The target was the DUF484 domain-containing protein from Lautropia.

Target sequence: MSFTSLPGGSPREADERRRVDALSADEVAAWLQRNPEFFESHHDMLSQLKLRHPHGGRAISLIERQVTVLRDANRMLEKRLADFLRIGRENDALSMKMQGLAHALLGERDPARLPGLLCAGLRRGFDVPFVVVRLWAEVNLPEASQGPVSASLQQWADRLEQPYCGPATQDEILGWFPERGQEVASMAAMALRAGNEIRSFGLLVIGSHDPNRFQAGMGTVVLEQLADMAGASLSRALPPKESA

Starting binder sequence: MTATEQLEAEIALIQAAIAEVEGAIESGGFELFTERQQEMFIEILGYNKKYLAMQLVRLEKYQRRAALRAA

This is the structural model for those sequences.
């Protein structure tokens, strides 16, 4: 088939040419939707079509344009996945620090040193500026029994099913920190229990200058693991329960 | 909703998320992802499974304490 216009001054051919030149973009799009097999018989046209680059003025093929869009979308997906992985790696690193602290506590043979070792390990390894532990069970550790704890606070600890995270609003707890906890903007409070018991024998409190540091969520799961580890470790300082 | 029921709901969500990621890995289209993307999916699955294991241990503890409180 010749692409050259035949010497055809026939009115019919001129009219058909004008109708082709007057096709709207919507008409072309509709035709292509009704005739998808067009691209099967004109496959090379897709790779040869050139589109103006939005900012460069340079033509590119339709296939190159589609590849660019897919690569940009793919890059955005990878950035979002990398953010999720960063969070996961941060949590894994925190769990490894927990294992290191647990290992240190398990290796300590003198129960009198356990409260100090726990608090120092939390301050150093978990980057928290305020750490205090109070035990209200009868213990062989005079330093850990640092004054009476109210019955209402003990009952509050007994009712904790999960660590408390939030503002530092309890005056009795604030009194355990230097300068009555003036710099404590948020805190986590964890009941200390031996095994699966409901009754607590103490309370571990950590605090931060950052009011957003201790909020509900994934930090609660790790804080609960810390409470369980601390409870199991410090229970070695409790007097033995009667055998049968 | 109790703390135990809330934790059970969270576990179900994590299990569904793990099944979705495992399904994507096992699909016939997984090799169409880049190597970097394939590695990211596998690593995310590993973290989700670790988190599920942690939540299952918590659930057992919550169930034991709920039974003790009812006694």
């Amino acid at each position: 088939m010749s692409f050259t216009s035949l010497p055809g001054g026939s009115p019919r051919e001129a009219d058909e040419r004008r109708r082709v030149d007057a096709l709207s973009a919507d008409e072309v799009a509709a035709w292509l939707q009704r005739n998808p097999e067009f691209f099967e018989s004109h496959h090379d046209m897709l790779s040869q079509l050139k589109l103006r680059h939005p900012h460069g003025g340079r033509a590119i093929s339709l296939i190159e344009r589609q590849v660019t869009v897919l690569r940009d979308a793919n890059r955005m997906l990878e950035k979002r996945l990398a953010d999720f992985l960063r969070i996961g790696r941060e949590n894994d690193a925190l769990s490894m620090k927990m294992q290191g602290l647990a290992h240190a506590l398990l290796g300590e043979r003198d129960p009198a040193r356990l409260p100090g070792l726990l608090c120092a390990g939390l301050r150093r390894g978990f980057d928290v500026p305020f750490v205090v532990v109070r035990l209200w069970a009868e213990v062989n550790l005079p330093e850990a029994s640092q004054g009476p704890v109210s019955a209402s606070l003990q009952q509050w600890a007994d009712r904790l099913e999960q660590p408390y995270c939030g503002p530092a609003t309890q005056d009795e707890i604030l009194g355990w920190f230097p300068e009555r906890g003036q710099e404590v903007a948020s805190m986590a409070a964890m009941a200390l229990r031996a095994g699966n018991e409901i009754r607590s024998f103490g309370l571990l409190v950590i605090g931060s200058h950052d009011p957003n540091r201790f909020q509900a969520g994934m930090g609660t799961v790790v804080l609960e693991q810390l409470a369980d580890m601390a409870g199991a470790s410090l229970s070695r300082a409790l007097p033995p329960k009667e055998s049968a | 909703m109790t703390a135990t029921e809330q934790l059970e709901a969270e576990i179900a969500l994590i299990q569904a998320a793990i099944a979705e990621v495992e399904g994507a890995i096992e699909s016939g289209g997984f090799e169409l992802f880049t190597e970097r993307q394939q590695e990211m999916f596998i690593e995310i699955l590993g973290y989700n499974k670790k988190y599920l294991a942690m939540q299952l241990v918590r659930l057992e503890k919550y169930q034991r304490r709920a039974a003790l409180r009812a006694a």

All structures and changes in binding described here were predicted by computation, and none was checked by experiment.

The first step, Thr34Leu/Tyr62Lys/Arg69His in the binder, reduced predicted binding relative to the starting design, which remained the baseline. Tyr62 had hydrogen-bonded to the target's Gln162 and Glu224 and rested against the latter, whereas lysine only grazed them. His69 kept contact with target Ile198 and removed a positive charge near target Arg193, while position 34 made no lasting contact in either form. Losing the tyrosine was a plausible cost, though the mutations were not separated.

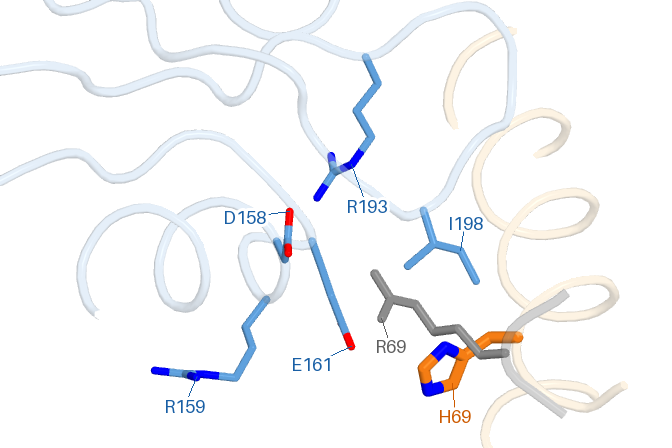
Arg69His near target Arg193 and Ile198, with the old side chain in gray, the new one in orange and target residues in blue. The close-ups each come from a single predicted structure, whose polar contacts are dashed; the discussion ignores those that don't recur across predictions.

Met40Phe/Arg58His/Tyr62Asn scored far below the baseline. Met40 had nestled against Leu81, Ala82 and Leu85 on a target helix, while Arg58 had lain along target Val221 and formed a salt bridge with Glu224. The variant could not be placed reliably on the target, so its contacts were unknown. Disturbing two separate patches at once may have been too much.

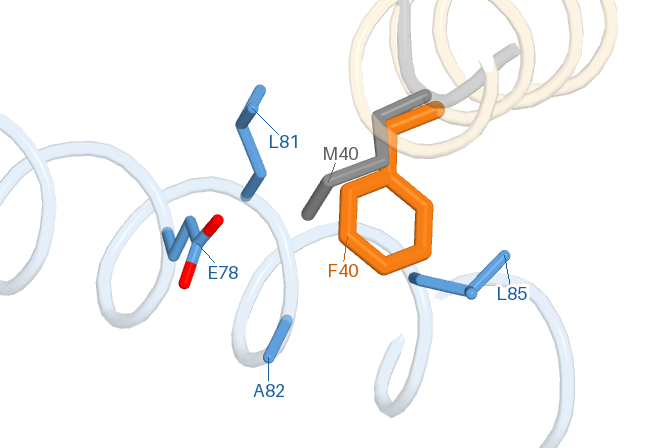
Met40Phe beside target Leu81, Ala82 and Leu85.

Tyr62Arg alone reduced predicted binding. Arginine formed a salt bridge with target Glu224, but gave up the tyrosine's packing there and its hydrogen bond to target Gln162. The binder's Lys61 also lost its bridge to Glu224, suggesting that the new ion pair merely displaced an existing one.

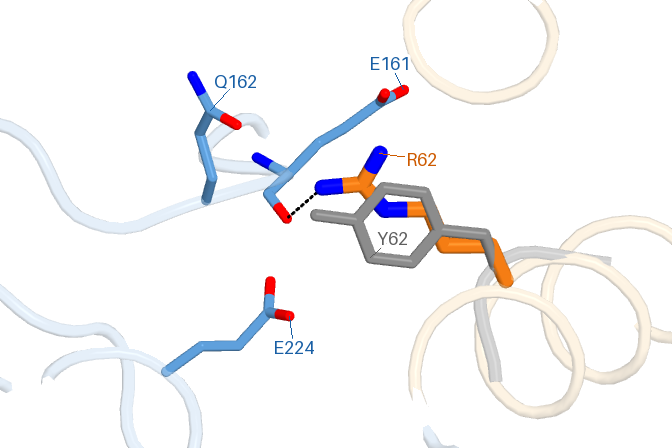
Tyr62Arg with target Glu161, Gln162 and Glu224.

With Arg69Phe, predicted binding fell sharply. Arg69 had touched target Ile198 while sitting close to the like charge of target Arg193, so a neutral, hydrophobic ring might have seemed suitable. Yet no dependable bound arrangement emerged, and the original contacts did not explain so large a loss.

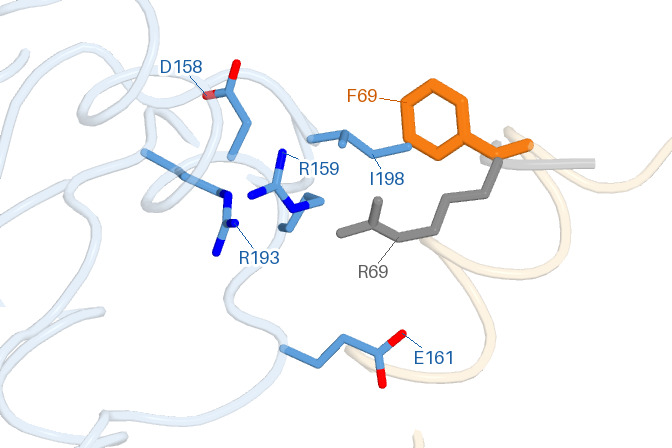
Arg69Phe, overlaid on the earlier design's pose, near target Arg159, Arg193 and Ile198.

The next step, Glu39Lys/Tyr62Arg/Leu68Arg, scored below the baseline. Arg68 retained the leucine's contact with target Ile198, reached Asn196 and paired with Glu197. Arg62 bonded to target Gln162 and Glu224, but binder Lys61 again lost its salt bridge to Glu224. Position 39 had no stable partner before or after. The added ion pairs evidently did not compensate for what was given up.

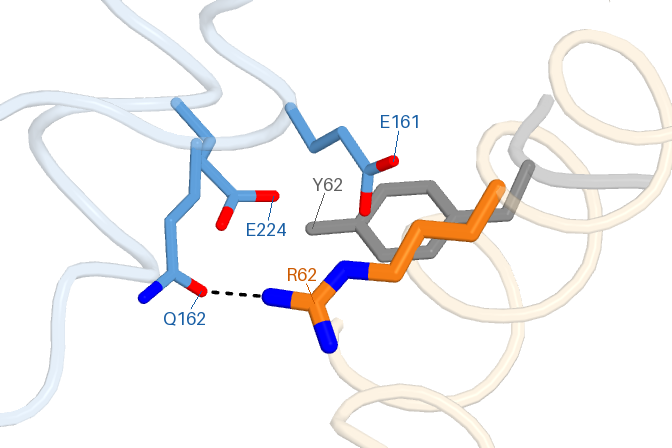
The Tyr62Arg mutation of this step beside target Gln162 and Glu224.

Tyr47Asn left predicted binding essentially unchanged and was not retained. The tyrosine had spread across target Leu85, Gly88, Arg89 and Asp92, while the shorter asparagine only brushed Leu85 and Gly88. This broad contact apparently contributed less than its extent suggested.

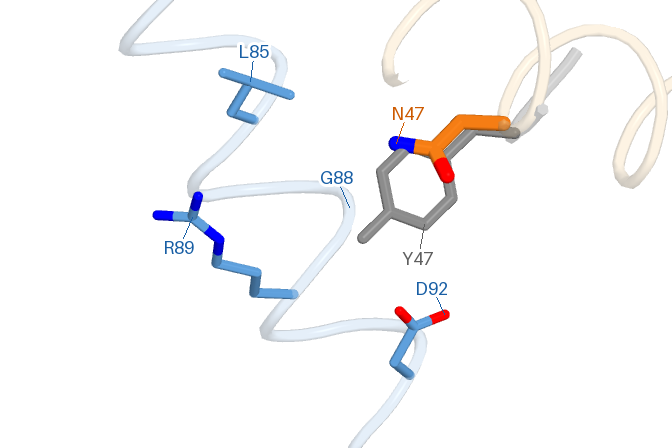
Tyr47Asn facing target Leu85, Gly88, Arg89 and Asp92.

Arg58Tyr improved predicted binding and became the new baseline. Tyrosine preserved the packing against target Val221 and Glu224, extended it to Gln225 and Asp228, and hydrogen-bonded to Asp228. Binder Ala3 also engaged target Glu161 and Gln162. The salt bridges from binder positions 58 and 61 to Glu224 disappeared, as did the hydrogen bond from binder Tyr62 to Gln162. A ring covering this target helix was probably worth more than those polar pairings, which must compete with water.

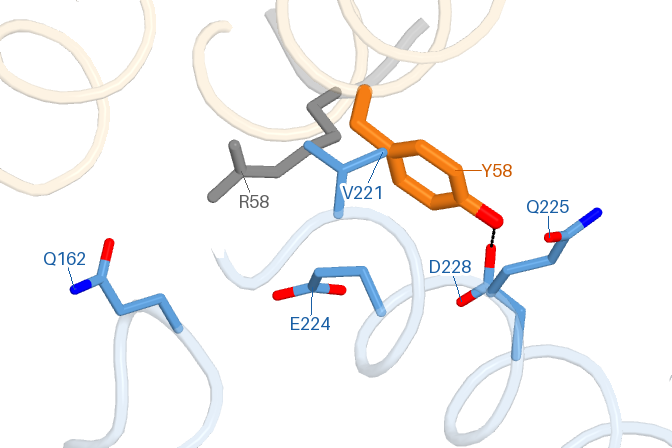
Arg58Tyr against target Val221, Glu224, Gln225 and Asp228.

On this background, Tyr62Ala reduced predicted binding. The tyrosine had leaned on target Gln162 and Glu224 and hydrogen-bonded to the latter, while alanine maintained no contact. A hydrogen bond from binder Arg69 to the backbone of target Leu160 also vanished. A methyl group was presumably too short to span the gap.

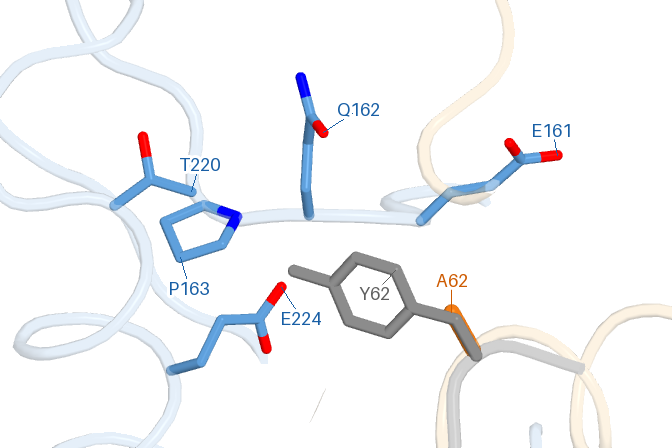
Tyr62Ala opposite target Gln162, Thr220 and Glu224.

Ala17Phe/Tyr62Arg scored above the baseline, and both mutations were carried forward. Phe17 reached target Phe84, creating an aromatic contact where alanine had lacked a partner. Arg62 lay against target Glu224, formed a salt bridge with it and hydrogen-bonded to Thr220. Binder Leu7 also met target Val221, although binder Arg36 approached the like charge of target Arg89. Since Tyr62Arg alone had been unfavorable earlier, the gain may have come from Phe17 or from a better setting for arginine beside Tyr58.

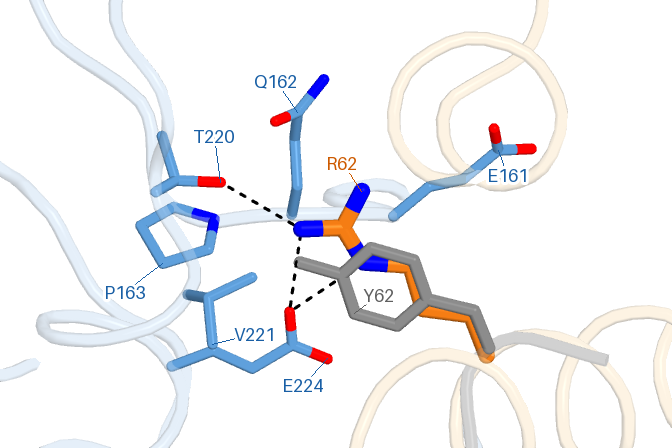
Tyr62Arg among target Gln162, Thr220 and Glu224.

Asn48Met/Tyr58Gln lowered predicted binding. Glutamine preserved the hydrogen bond to target Asp228 but packed only against Glu224, and the binder's first helix lost contacts at Ala3, Gln6 and Leu7. Neither residue at position 48 engaged the target consistently. The hydrogen bond alone thus seemed a poor substitute for the whole tyrosine.

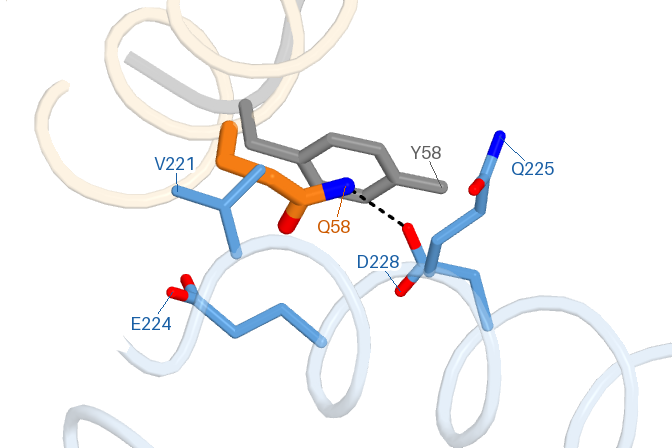
Tyr58Gln beside target Val221, Glu224, Gln225 and Asp228.

Tyr58Gln/Arg62Lys also scored below the baseline. Gln58 again covered less of the target helix. Lys62 kept the salt bridge to target Glu224 but not the packing, and exchanged the hydrogen bond to Thr220 for one to the backbone of Glu161. The missing ring, common to this step and the preceding one, was a likely contributor.

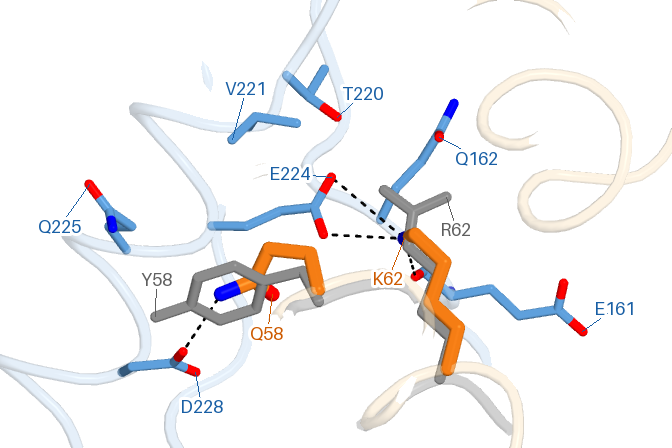
Tyr58Gln/Arg62Lys with target Glu161, Thr220, Glu224 and Asp228.

Tyr58Leu, made on its own, reduced predicted binding. Leucine still touched target Val221 and Glu224 but reached neither Gln225 nor Asp228, and binder Gln6 and Leu7 lost contacts. Hydrophobic bulk alone appeared insufficient at a site that accommodated both a broad ring and a polar tip.

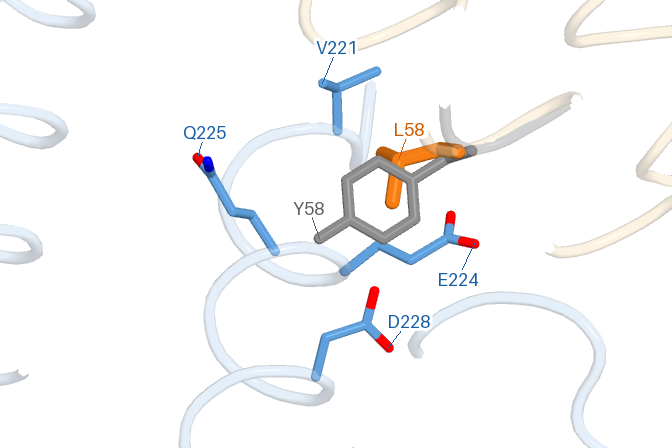
Tyr58Leu facing target Val221, Glu224, Gln225 and Asp228.

After Phe17Val/Arg62Gln/Arg65Gln, predicted binding was greatly reduced. In the baseline, Arg65 had rested on target Arg193 and Asn196 and hydrogen-bonded to the backbone of Gly195 and Glu197. This step replaced it along with the aromatic partner of target Phe84 and a charged partner of target Glu224. The modeled complex was too uncertain to interpret, and no single mutation could be blamed.

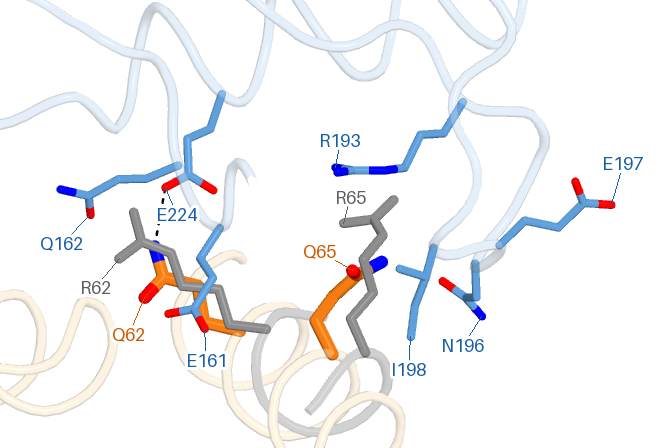
Arg62Gln/Arg65Gln near target Arg193, Asn196, Glu197 and Glu224.

Met54Gln/Tyr58Arg scored far below the baseline. Arg58 recovered its salt bridge with target Glu224 but surrendered the ring's contacts with Gln225 and Asp228. Gln54 stayed on target Val221 while losing the methionine's contact with Gln225, and binder Ala3 and Gln6 lost contacts with the target's Glu161–Gln162 loop. Thinning the nonpolar cover from adjacent turns of the binder helix may explain the size of the drop.

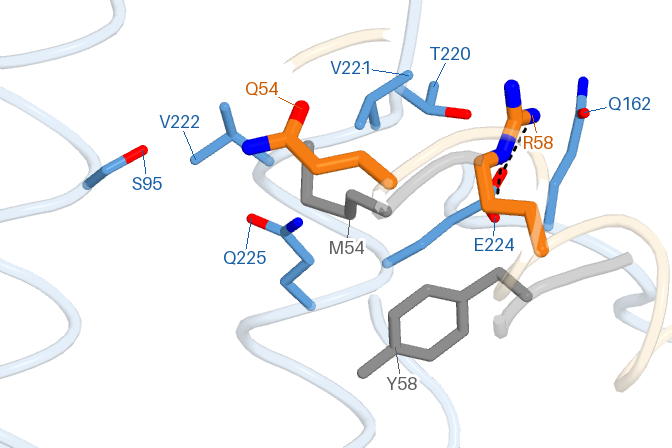
Met54Gln/Tyr58Arg against target Val221, Glu224 and Gln225.

Ala24Val/Met54Leu/Gln55Met improved predicted binding and was kept. Leu54 lay against target Val221 and Gln225 as methionine had, position 55 still only skimmed Val221, and position 24 remained without a regular partner. Binder Tyr47 regained its contact with target Leu85. These small differences did not clearly explain the gain or assign it to one mutation.

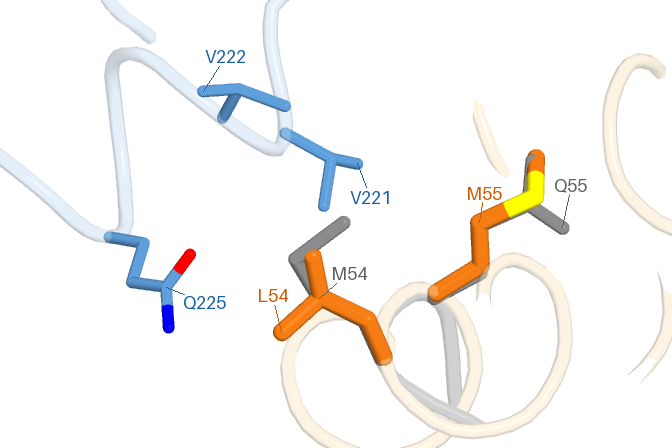
Met54Leu/Gln55Met beside target Val221, Val222 and Gln225.

The best design overall carried Ala17Phe/Ala24Val/Met54Leu/Gln55Met/Arg58Tyr/Tyr62Arg. It scored far above the starting binder, and its interface was modeled with confidence.

Final binder sequence: MTATEQLEAEIALIQAFIAEVEGVIESGGFELFTERQQEMFIEILGYNKKYLALMLVYLEKRQRRAALRAA

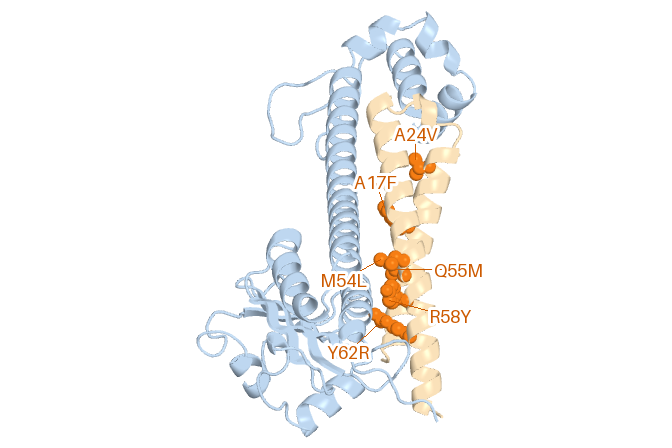
The whole final complex, with the target in pale blue, the binder in pale orange and side chains that differ from the start as orange spheres.

Taken together, the predictions favored a binder that covered two helical patches of the target and reached the nearby loops. On the target helix from Val221 to Asp228, the clearest preference was for tyrosine at binder position 58, combining broad packing with a hydrogen bond. It was accompanied by a nonpolar residue at 54 and a large side chain at 62, tyrosine or arginine depending on context, able both to pack against and to bond with target Glu224. On the other patch, target Leu81, Phe84 and Leu85 were covered by the binder's hydrophobic Phe17, Met40, Phe41 and Ile44, bordered by salt bridges from binder Glu43 and Lys50 to target Arg89 and Asp92, though these roles were not tested singly. At the target loops, binder Arg65 and Arg69 hydrogen-bonded to the backbone despite the nearby positive charge of target Arg193.

The predictions argued against replacing the ring at 58 with a purely polar or aliphatic side chain, truncating 62, or exchanging Arg69 for phenylalanine. They also gave little reward for a new salt bridge obtained at the expense of existing packing.